The target is chorismate mutase from Alphaproteobacteria.

Target sequence: MTSYKPAQDCNSMAELRLEIDAIDMALVDLLARRAGYIDRAVDLKPTEGLPARIPARVNEVLANVSKRAAESGLDPQLAETLWTELIEWSIQRESDTLGG

Starting binder sequence: SSSMSLEEILEKAREALDRRDKDEVIALAKELAAKYIDSEEEVNKAFNEFWEVIEEKGVDPRDYALPLNRISMAAIQEAKRRKAAREAQ

Predicted complex (target, then binder):
Amino acid sequence: MTSYKPAQDCNSMAELRLEIDAIDMALVDLLARRAGYIDRAVDLKPTEGLPARIPARVNEVLANVSKRAAESGLDPQLAETLWTELIEWSIQRESDTLGG
Amino acid sequence: SSSMSLEEILEKAREALDRRDKDEVIALAKELAAKYIDSEEEVNKAFNEFWEVIEEKGVDPRDYALPLNRISMAAIQEAKRRKAAREAQ
């Protein structure tokens, strides 16, 4: 499903839950795609002499998602919390493969 | 600006990590941010070294990541504001 009923057009909790469930499935699919790029980064970082953790890049990503959250009406602090968890998972996955 | 050198902050962070004193690690990150608050580049370099210390100690980075990220992001924003203010004069 590539479009969602607007929230104001949901007239029951059952209707609303269907839309929420659909968006949750789409979010999982996007996170899986993001994880694929993290796996590609494992191959690329050694060719550029880069470590798994790059704090300046972490801050750049968080600033970008915080800014987009604010522009889209999402609480920037929620975005920071979510992306900090995603980033730490990603760093651990890269570190496990790169040996350290 | 902070009276502690970068090396003193990092050494205190090693000691705090050995004791698992999360509150002291966070307080030291705030000292680090304050010390370099005038320069985005220096904030970034200082936090690179701070994270190296954390990783060397082998602690769970999730205990520190959110508060440290918020501290460094706020410091970078403030450094940018200060730079803009100096250039506007």
């Amino acid at each position: 499903m590539t479009s969602y009923k607007p929230a104001q057009d949901c007239n029951s909790m059952a209707e609303l839950r269907l839309e929420i469930d659909a968006i949750d499935m789409a979010l999982v699919d996007l996170l899986a795609r993001r994880a694929g790029y993290i796996d590609r980064a494992v191959d690329l970082k050694p060719t550029e002499g880069l470590p798994a953790r790059i704090p300046a890049r972490v801050n750049e990503v968080l600033a970008n998602v915080s800014k987009r959250a604010a522009e889209s009406g999402l609480d920037p602090q929620l975005a920071e919390t979510l992306w900090t968890e995603l980033i730490e998972w990603s760093i651990q996955r890269e570190s496990d493969t790169l040996g350290g | 600006s902070s009276s502690m050198s970068l090396e003193e902050i990092l050494e205190k962070a090693r000691e705090a990590l050995d004791r698992r004193d999360k509150d002291e690690v966070i307080a030291l990150a705030k000292e680090l941010a304050a010390k370099y608050i005038d320069s985005e580049e220096e904030v970034n370099k200082a936090f690179n070294e701070f994270w190296e210390v954390i990783e060397e100690k082998g602690v769970d980075p999730r205990d520190y990541a959110l508060p440290l990220n918020r501290i460094s992001m706020a410091a970078i924003q403030e450094a940018k504001r200060r730079k803009a203010a100096r250039e506007a004069q």

All structures and binding effects here are computed predictions, not experimental measurements.

The first candidate carries L66H and S72M, both in binder helix 4, and the predicted verdict is strongly beneficial. Leu66 rests on the target's Thr84, whereas His66 also reaches Thr81 and Glu85, hydrogen bonding to the latter. Met72 trades serine's hydrogen bond to target Asn59 for packing against Asn59 and Pro55. Binder Arg70 loses a hydrogen bond to the backbone of target Gln77. The broader contact probably outweighs these losses, though neither mutation can be credited alone. This candidate becomes the incumbent.

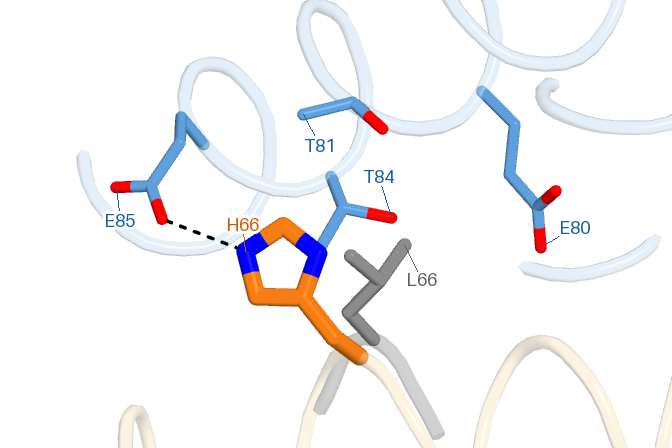
L66H beside target Thr81, Thr84 and Glu85, with the old side chain gray, the new one orange and target residues blue. In every panel, a dashed line is a polar contact in that particular model; the text goes by what most predictions agree on, which may be fewer bonds.

With W51E and M73F, binding to the target probably deteriorates sharply. In the incumbent, Trp51 of helix 3 lies against the target's Arg53 and Pro55, while Met73 contacts its Leu62 and Glu80. The candidate has no reliable pose, so explanations are tentative: glutamate lacks tryptophan's broad face, and a rigid phenyl ring may not fit where methionine bends. Neither mutation is kept.

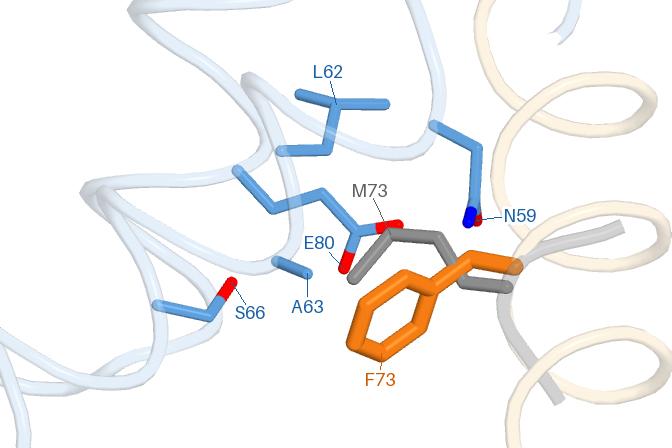
M73F with target Asn59, Leu62 and Glu80.

Adding N48M and I76V to the incumbent gives a stronger predicted binder. Position 48, in helix 3, still touches target Pro55, and position 76, in helix 4, still touches target Asn59. The contacts do not explain the gain, although methionine may suit the nonpolar proline ring better than asparagine does. Both mutations join the incumbent.

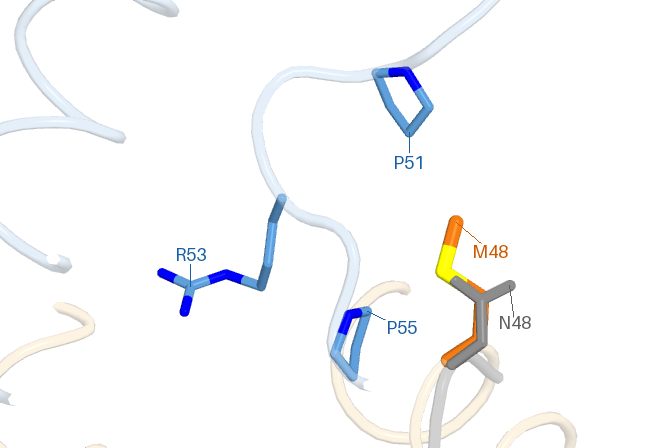
N48M with target Pro51, Arg53 and Pro55.

For W51A with N69Y, the computed verdict is severely detrimental, and the incumbent stays. No dependable binding mode emerges. Alanine removes the ring that covers target Arg53 and Pro55. Tyrosine may be too bulky to replace Asn69, which sits against target Leu62 and hydrogen bonds to Thr84. Either could be responsible.

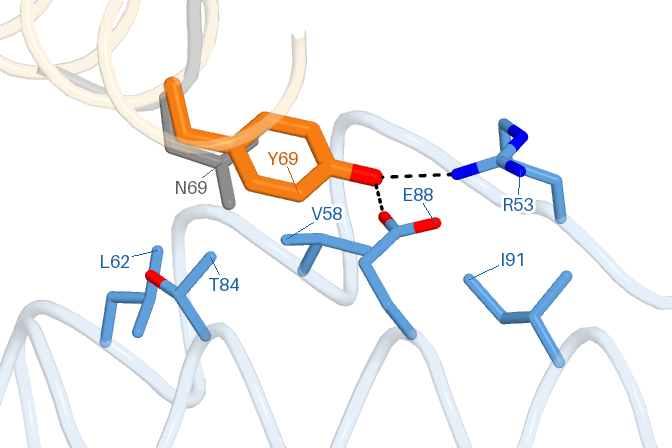
N69Y with target Val58, Leu62 and Thr84.

With H66L and M72S, which restore the starting residues, binding probably weakens greatly. Leu66 touches target Thr81 and Thr84 but cannot hydrogen bond to Glu85. Ser72 recovers its bond to target Asn59 but leaves Pro55, as does binder Trp51. Binder Arg70 gains polar contacts with target Gln77 and Glu80, apparently too little to compensate. His66 and Met72 stay.

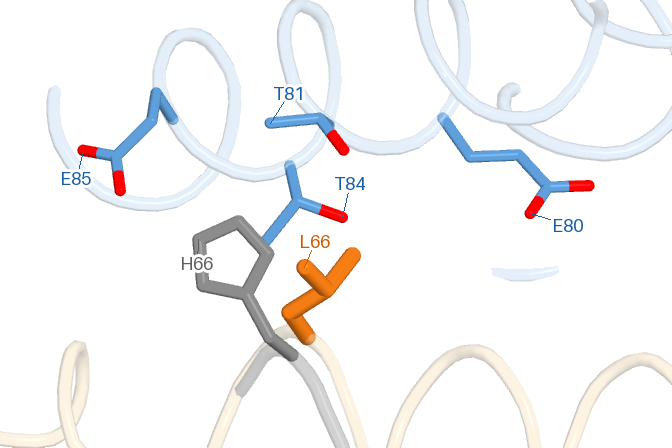
H66L with target Thr81, Thr84 and Glu85.

The A65L and M72G candidate is predicted to be a much weaker binder than the incumbent, and it cannot be placed with confidence. Ala65 in helix 4 sits against target Glu88, where leucine may crowd the interface. Glycine removes Met72's packing on target Pro55 and Asn59 and also tends to destabilize helices.

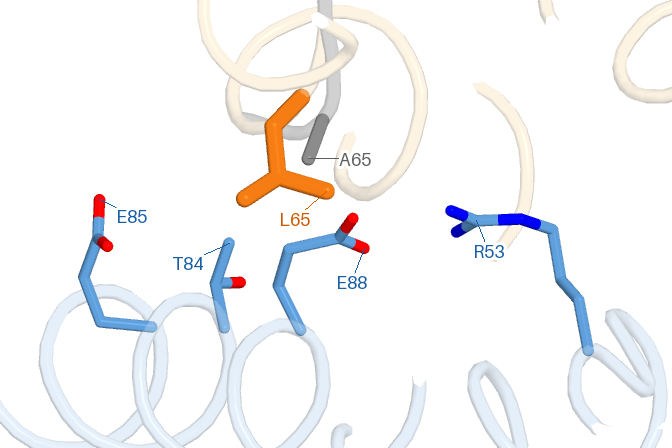
A65L with target Thr84, Glu85 and Glu88.

For A65I with P67A, the modelled verdict is inconsequential. Ile65 adds target Thr84 to alanine's contact with Glu88, and binder Pro61 settles against Glu88 too. Position 67 has no consistent contact with the target before or after. The extra packing brings no evident benefit, so the incumbent is retained.

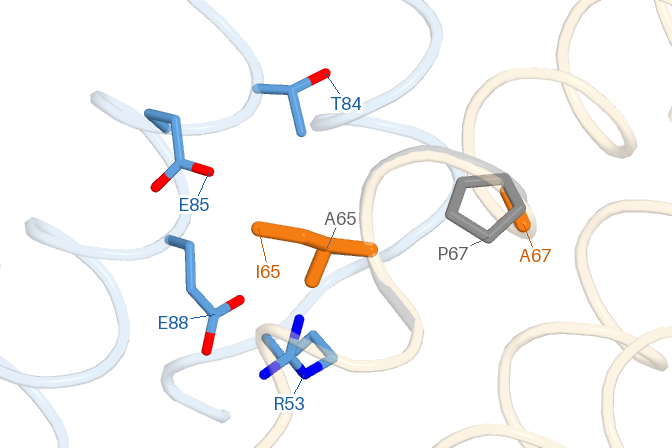
A65I and P67A with target Thr84, Glu85 and Glu88.

With E55D and R62D, binding probably deteriorates. In helix 3, the shorter Asp55 keeps the salt bridge to target Arg53 but loses glutamate's packing against it. In helix 4, Arg62 pairs with target Glu85 and lies along Glu88, whereas Asp62 puts a negative charge near Glu85. Repulsion is a likely contributor, and both mutations are dropped.

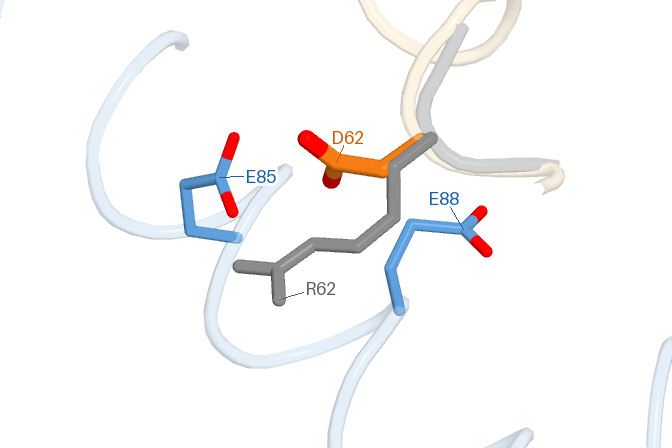
R62D with target Glu85 and Glu88.

The D63K and A65I candidate is expected to bind about as well as the incumbent, which stays. Position 63 makes no lasting target contact with either charge. Ile65 again reaches target Thr84 as well as Glu88, suggesting that isoleucine is tolerated here without being useful.

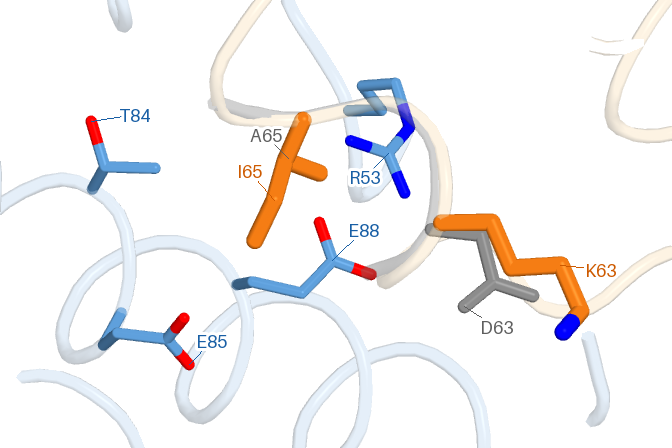
A65I and D63K with target Thr84, Glu85 and Glu88.

For R62Y with H66L, the predicted verdict is detrimental. Tyr62 lies against target Glu85 and Glu88 and hydrogen bonds to the backbone of Trp89, but it cannot replace arginine's salt bridge. Leu66 retains only target Thr84. Glu85 thus loses both polar partners, which plausibly explains the decline. The incumbent is unchanged.

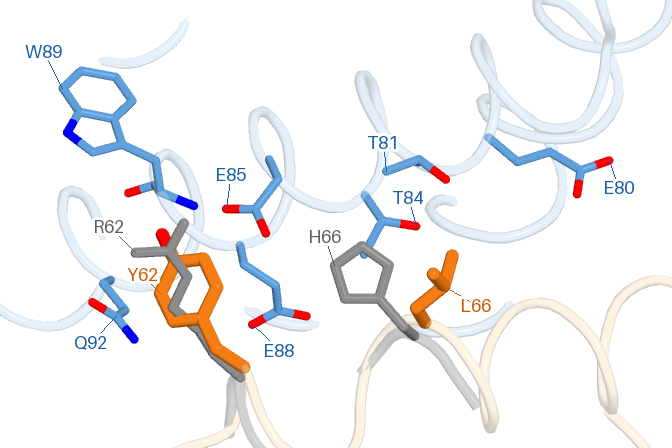
R62Y and H66L with target Thr84, Glu85, Glu88 and Trp89.

With E55K and P61H, binding probably weakens. Lys55 abandons target Arg53, now a like charge, for the target's terminal Gly100. Pro61 only grazes the target, while His61 hydrogen bonds to its Glu88 and Gln92. However, binder Arg62 loses its pairing with target Glu85. The new hydrogen bonds seem a poor exchange for the salt bridges, and the candidate is set aside.

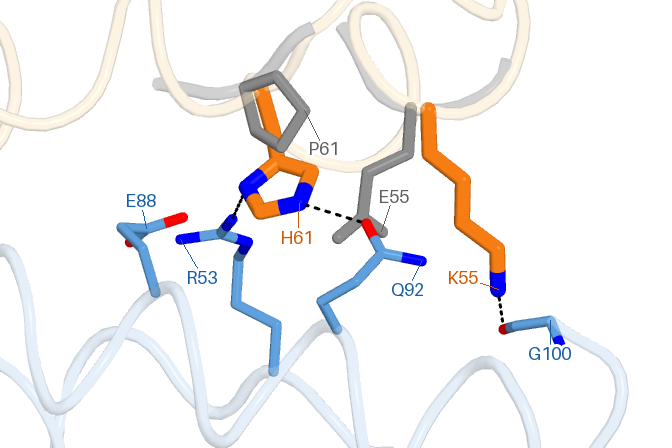
P61H and E55K with target Arg53, Glu88, Gln92 and Gly100.

Relative to the incumbent, N44W with H66L is a weaker predicted binder. Trp44 in helix 3 touches target Ala56 just as asparagine does, gaining no partner for its bulk. Leu66 again forfeits the hydrogen bond to target Glu85, and binder Trp51 slips off target Pro55. The recurring loss at Glu85 points toward histidine as the better fit, without isolating its effect.

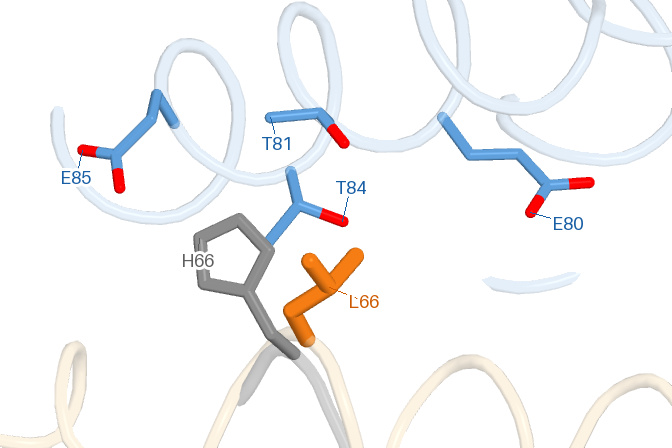
H66L with target Thr81, Thr84 and Glu85.

For R62K with N69Q, the computed verdict is strongly detrimental. Lys62 preserves the salt bridge to target Glu85 but not the packing on Glu88. Gln69 touches target Val58 and Leu62 but loses the hydrogen bond to Thr84, and binder His66 no longer packs against Glu85. Both mutations are conservative, so side-chain length and shape appear to matter here. Neither is adopted.

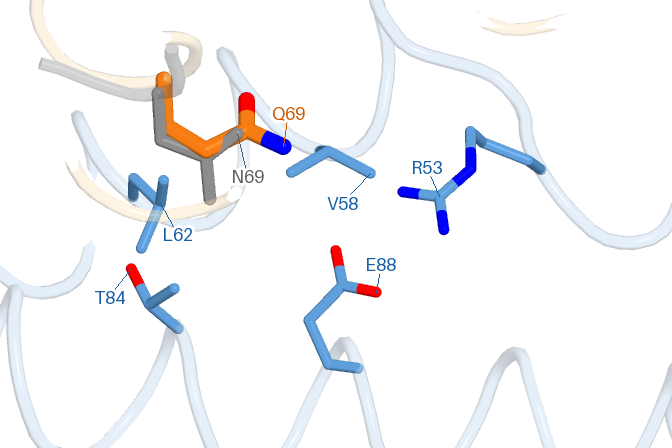
N69Q with target Val58, Leu62 and Thr84.

With F47V and R62Y, binding probably falls steeply, leaving the incumbent in place. Val47 in helix 3 meets target Pro55, which Phe47 only brushes. Tyr62 again exchanges the salt bridge with target Glu85 for packing and a backbone hydrogen bond to Trp89. That lost charge pair may contribute, and removing phenylalanine could disturb the binder's own packing, but the contacts do not explain the size of the drop.

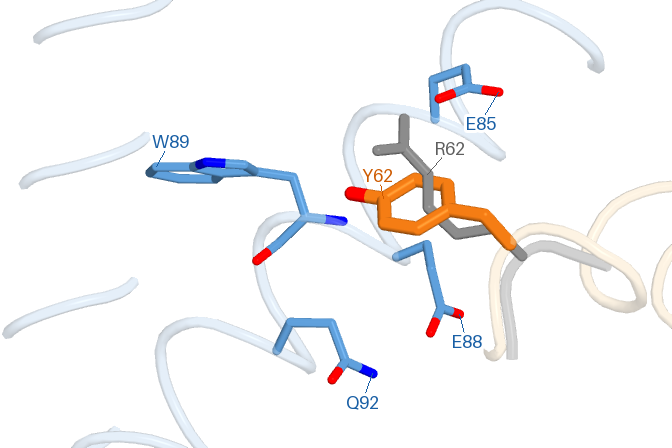
R62Y with target Glu85, Glu88 and Trp89.

The F47Y and R62H candidate is modelled as a weaker binder than the incumbent. Tyr47, like phenylalanine, makes only glancing contact with target Pro55. His62 hydrogen bonds to target Glu85 but gives up the salt bridge and the contact with Glu88. A shorter, mostly neutral side chain seems a poor substitute for arginine beside these acidic residues.

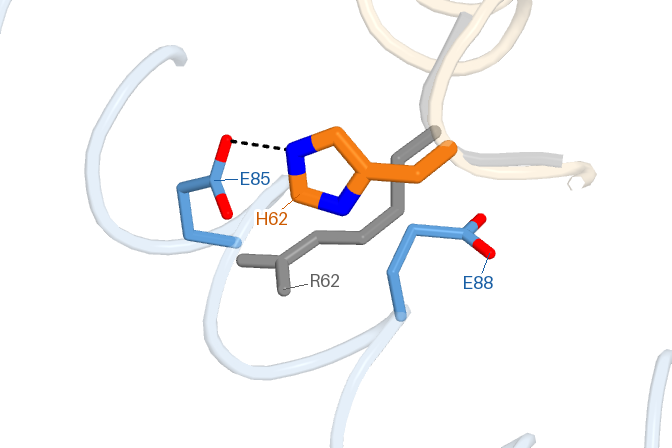
R62H with target Glu85 and Glu88.

For P61I with N69Q, the predicted verdict is heavily detrimental, and the incumbent stands. Ile61 remains as marginal to target Arg53 and Glu88 as proline is. Gln69 keeps target Leu62 but again misses the hydrogen bond to Thr84, and binder Arg62 loses its salt bridge to Glu85. The repeat suggests that asparagine's shorter reach suits this site.

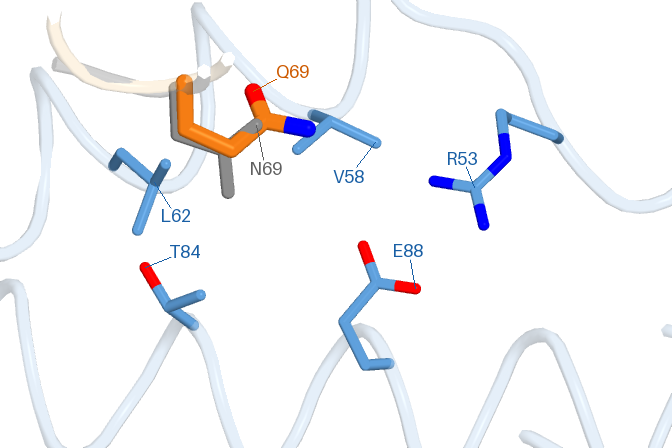
N69Q with target Val58, Leu62 and Thr84.

With M48N and M72E, binding probably deteriorates greatly, and no trustworthy pose is found. Both methionines pack against target Pro55 in the incumbent, with Met72 also touching Asn59. A polar amide and a charged carboxylate are likely poor covers for the nonpolar proline ring. The methionines stay.

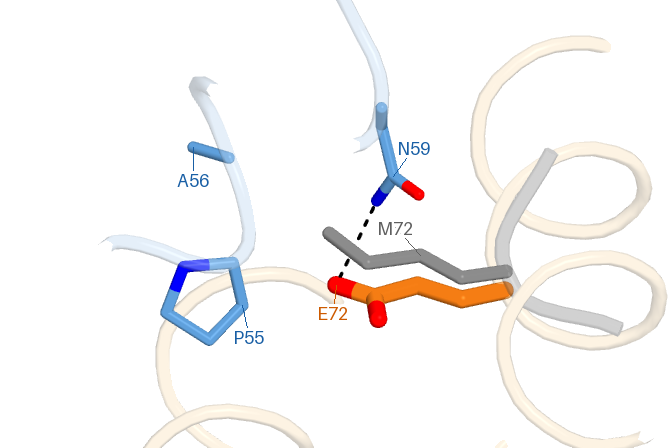
M72E with target Pro55, Ala56 and Asn59.

The A65L and V76T candidate is expected to be a far weaker binder than the incumbent. Leu65 adds target Thr84 to the Glu88 contact, as the tolerated isoleucine does. Thr76 keeps valine's contact with target Asn59 and adds a hydrogen bond, while binder Met73 loses its backbone bond to that residue. These contacts do not account for so large a loss, though leucine's shape or threonine's polarity may be at fault. Neither mutation is kept.

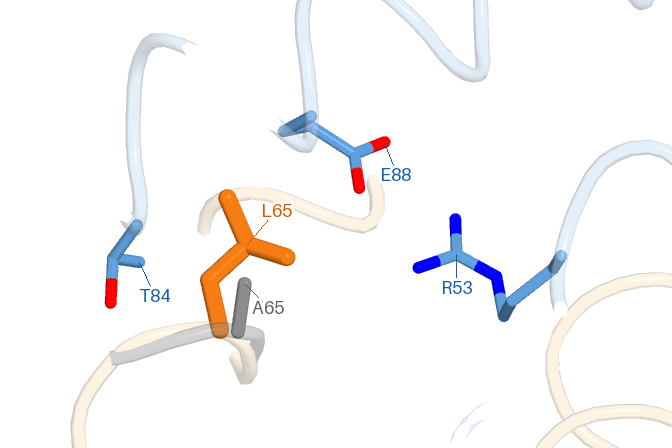
A65L with target Arg53, Thr84 and Glu88.

The best design overall carries N48M, L66H, S72M and I76V. It has a confidently modelled interface and is predicted to bind far better than the starting design.

Final binder sequence: SSSMSLEEILEKAREALDRRDKDEVIALAKELAAKYIDSEEEVNKAFMEFWEVIEEKGVDPRDYAHPLNRIMMAAVQEAKRRKAAREAQ

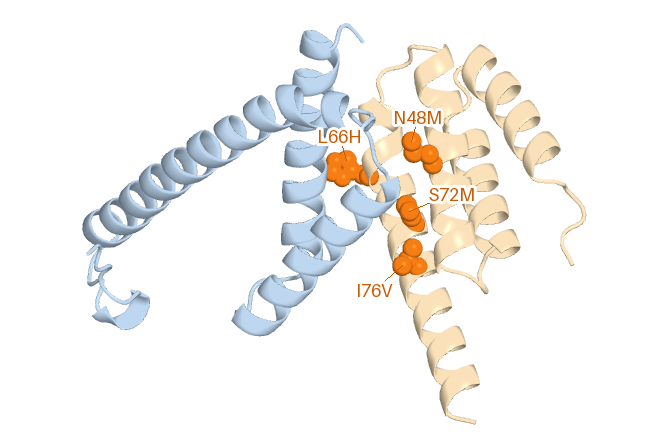
The final complex, with the target pale blue, the binder pale orange and side chains that differ from the start as orange spheres.

The predictions favor nonpolar cover for the target's Pro55, Asn59 and Leu62, supplied by binder Met48, Trp51, Met72, Met73 and Val76. Around that cover they favor well-matched polar partners: binder Glu55 for target Arg53, a long, positive Arg62 and a hydrogen-bonding His66 for target Glu85, and the short amide of Asn69 for target Thr84. Alanine suffices at binder position 65, with isoleucine tolerated, while the mutations at positions 63 and 67 appear to matter little.

Because mutations come in pairs, these preferences are inferences. The predictions disfavor shrinking or charging binder positions 51 and 72, lengthening Asn69, replacing Arg62, putting leucine at 65 or 66, and placing like charges beside target Arg53 or Glu85. They also suggest that extra contacts at the rim are seldom worth an existing salt bridge or hydrogen bond to the target's Glu85 or Thr84.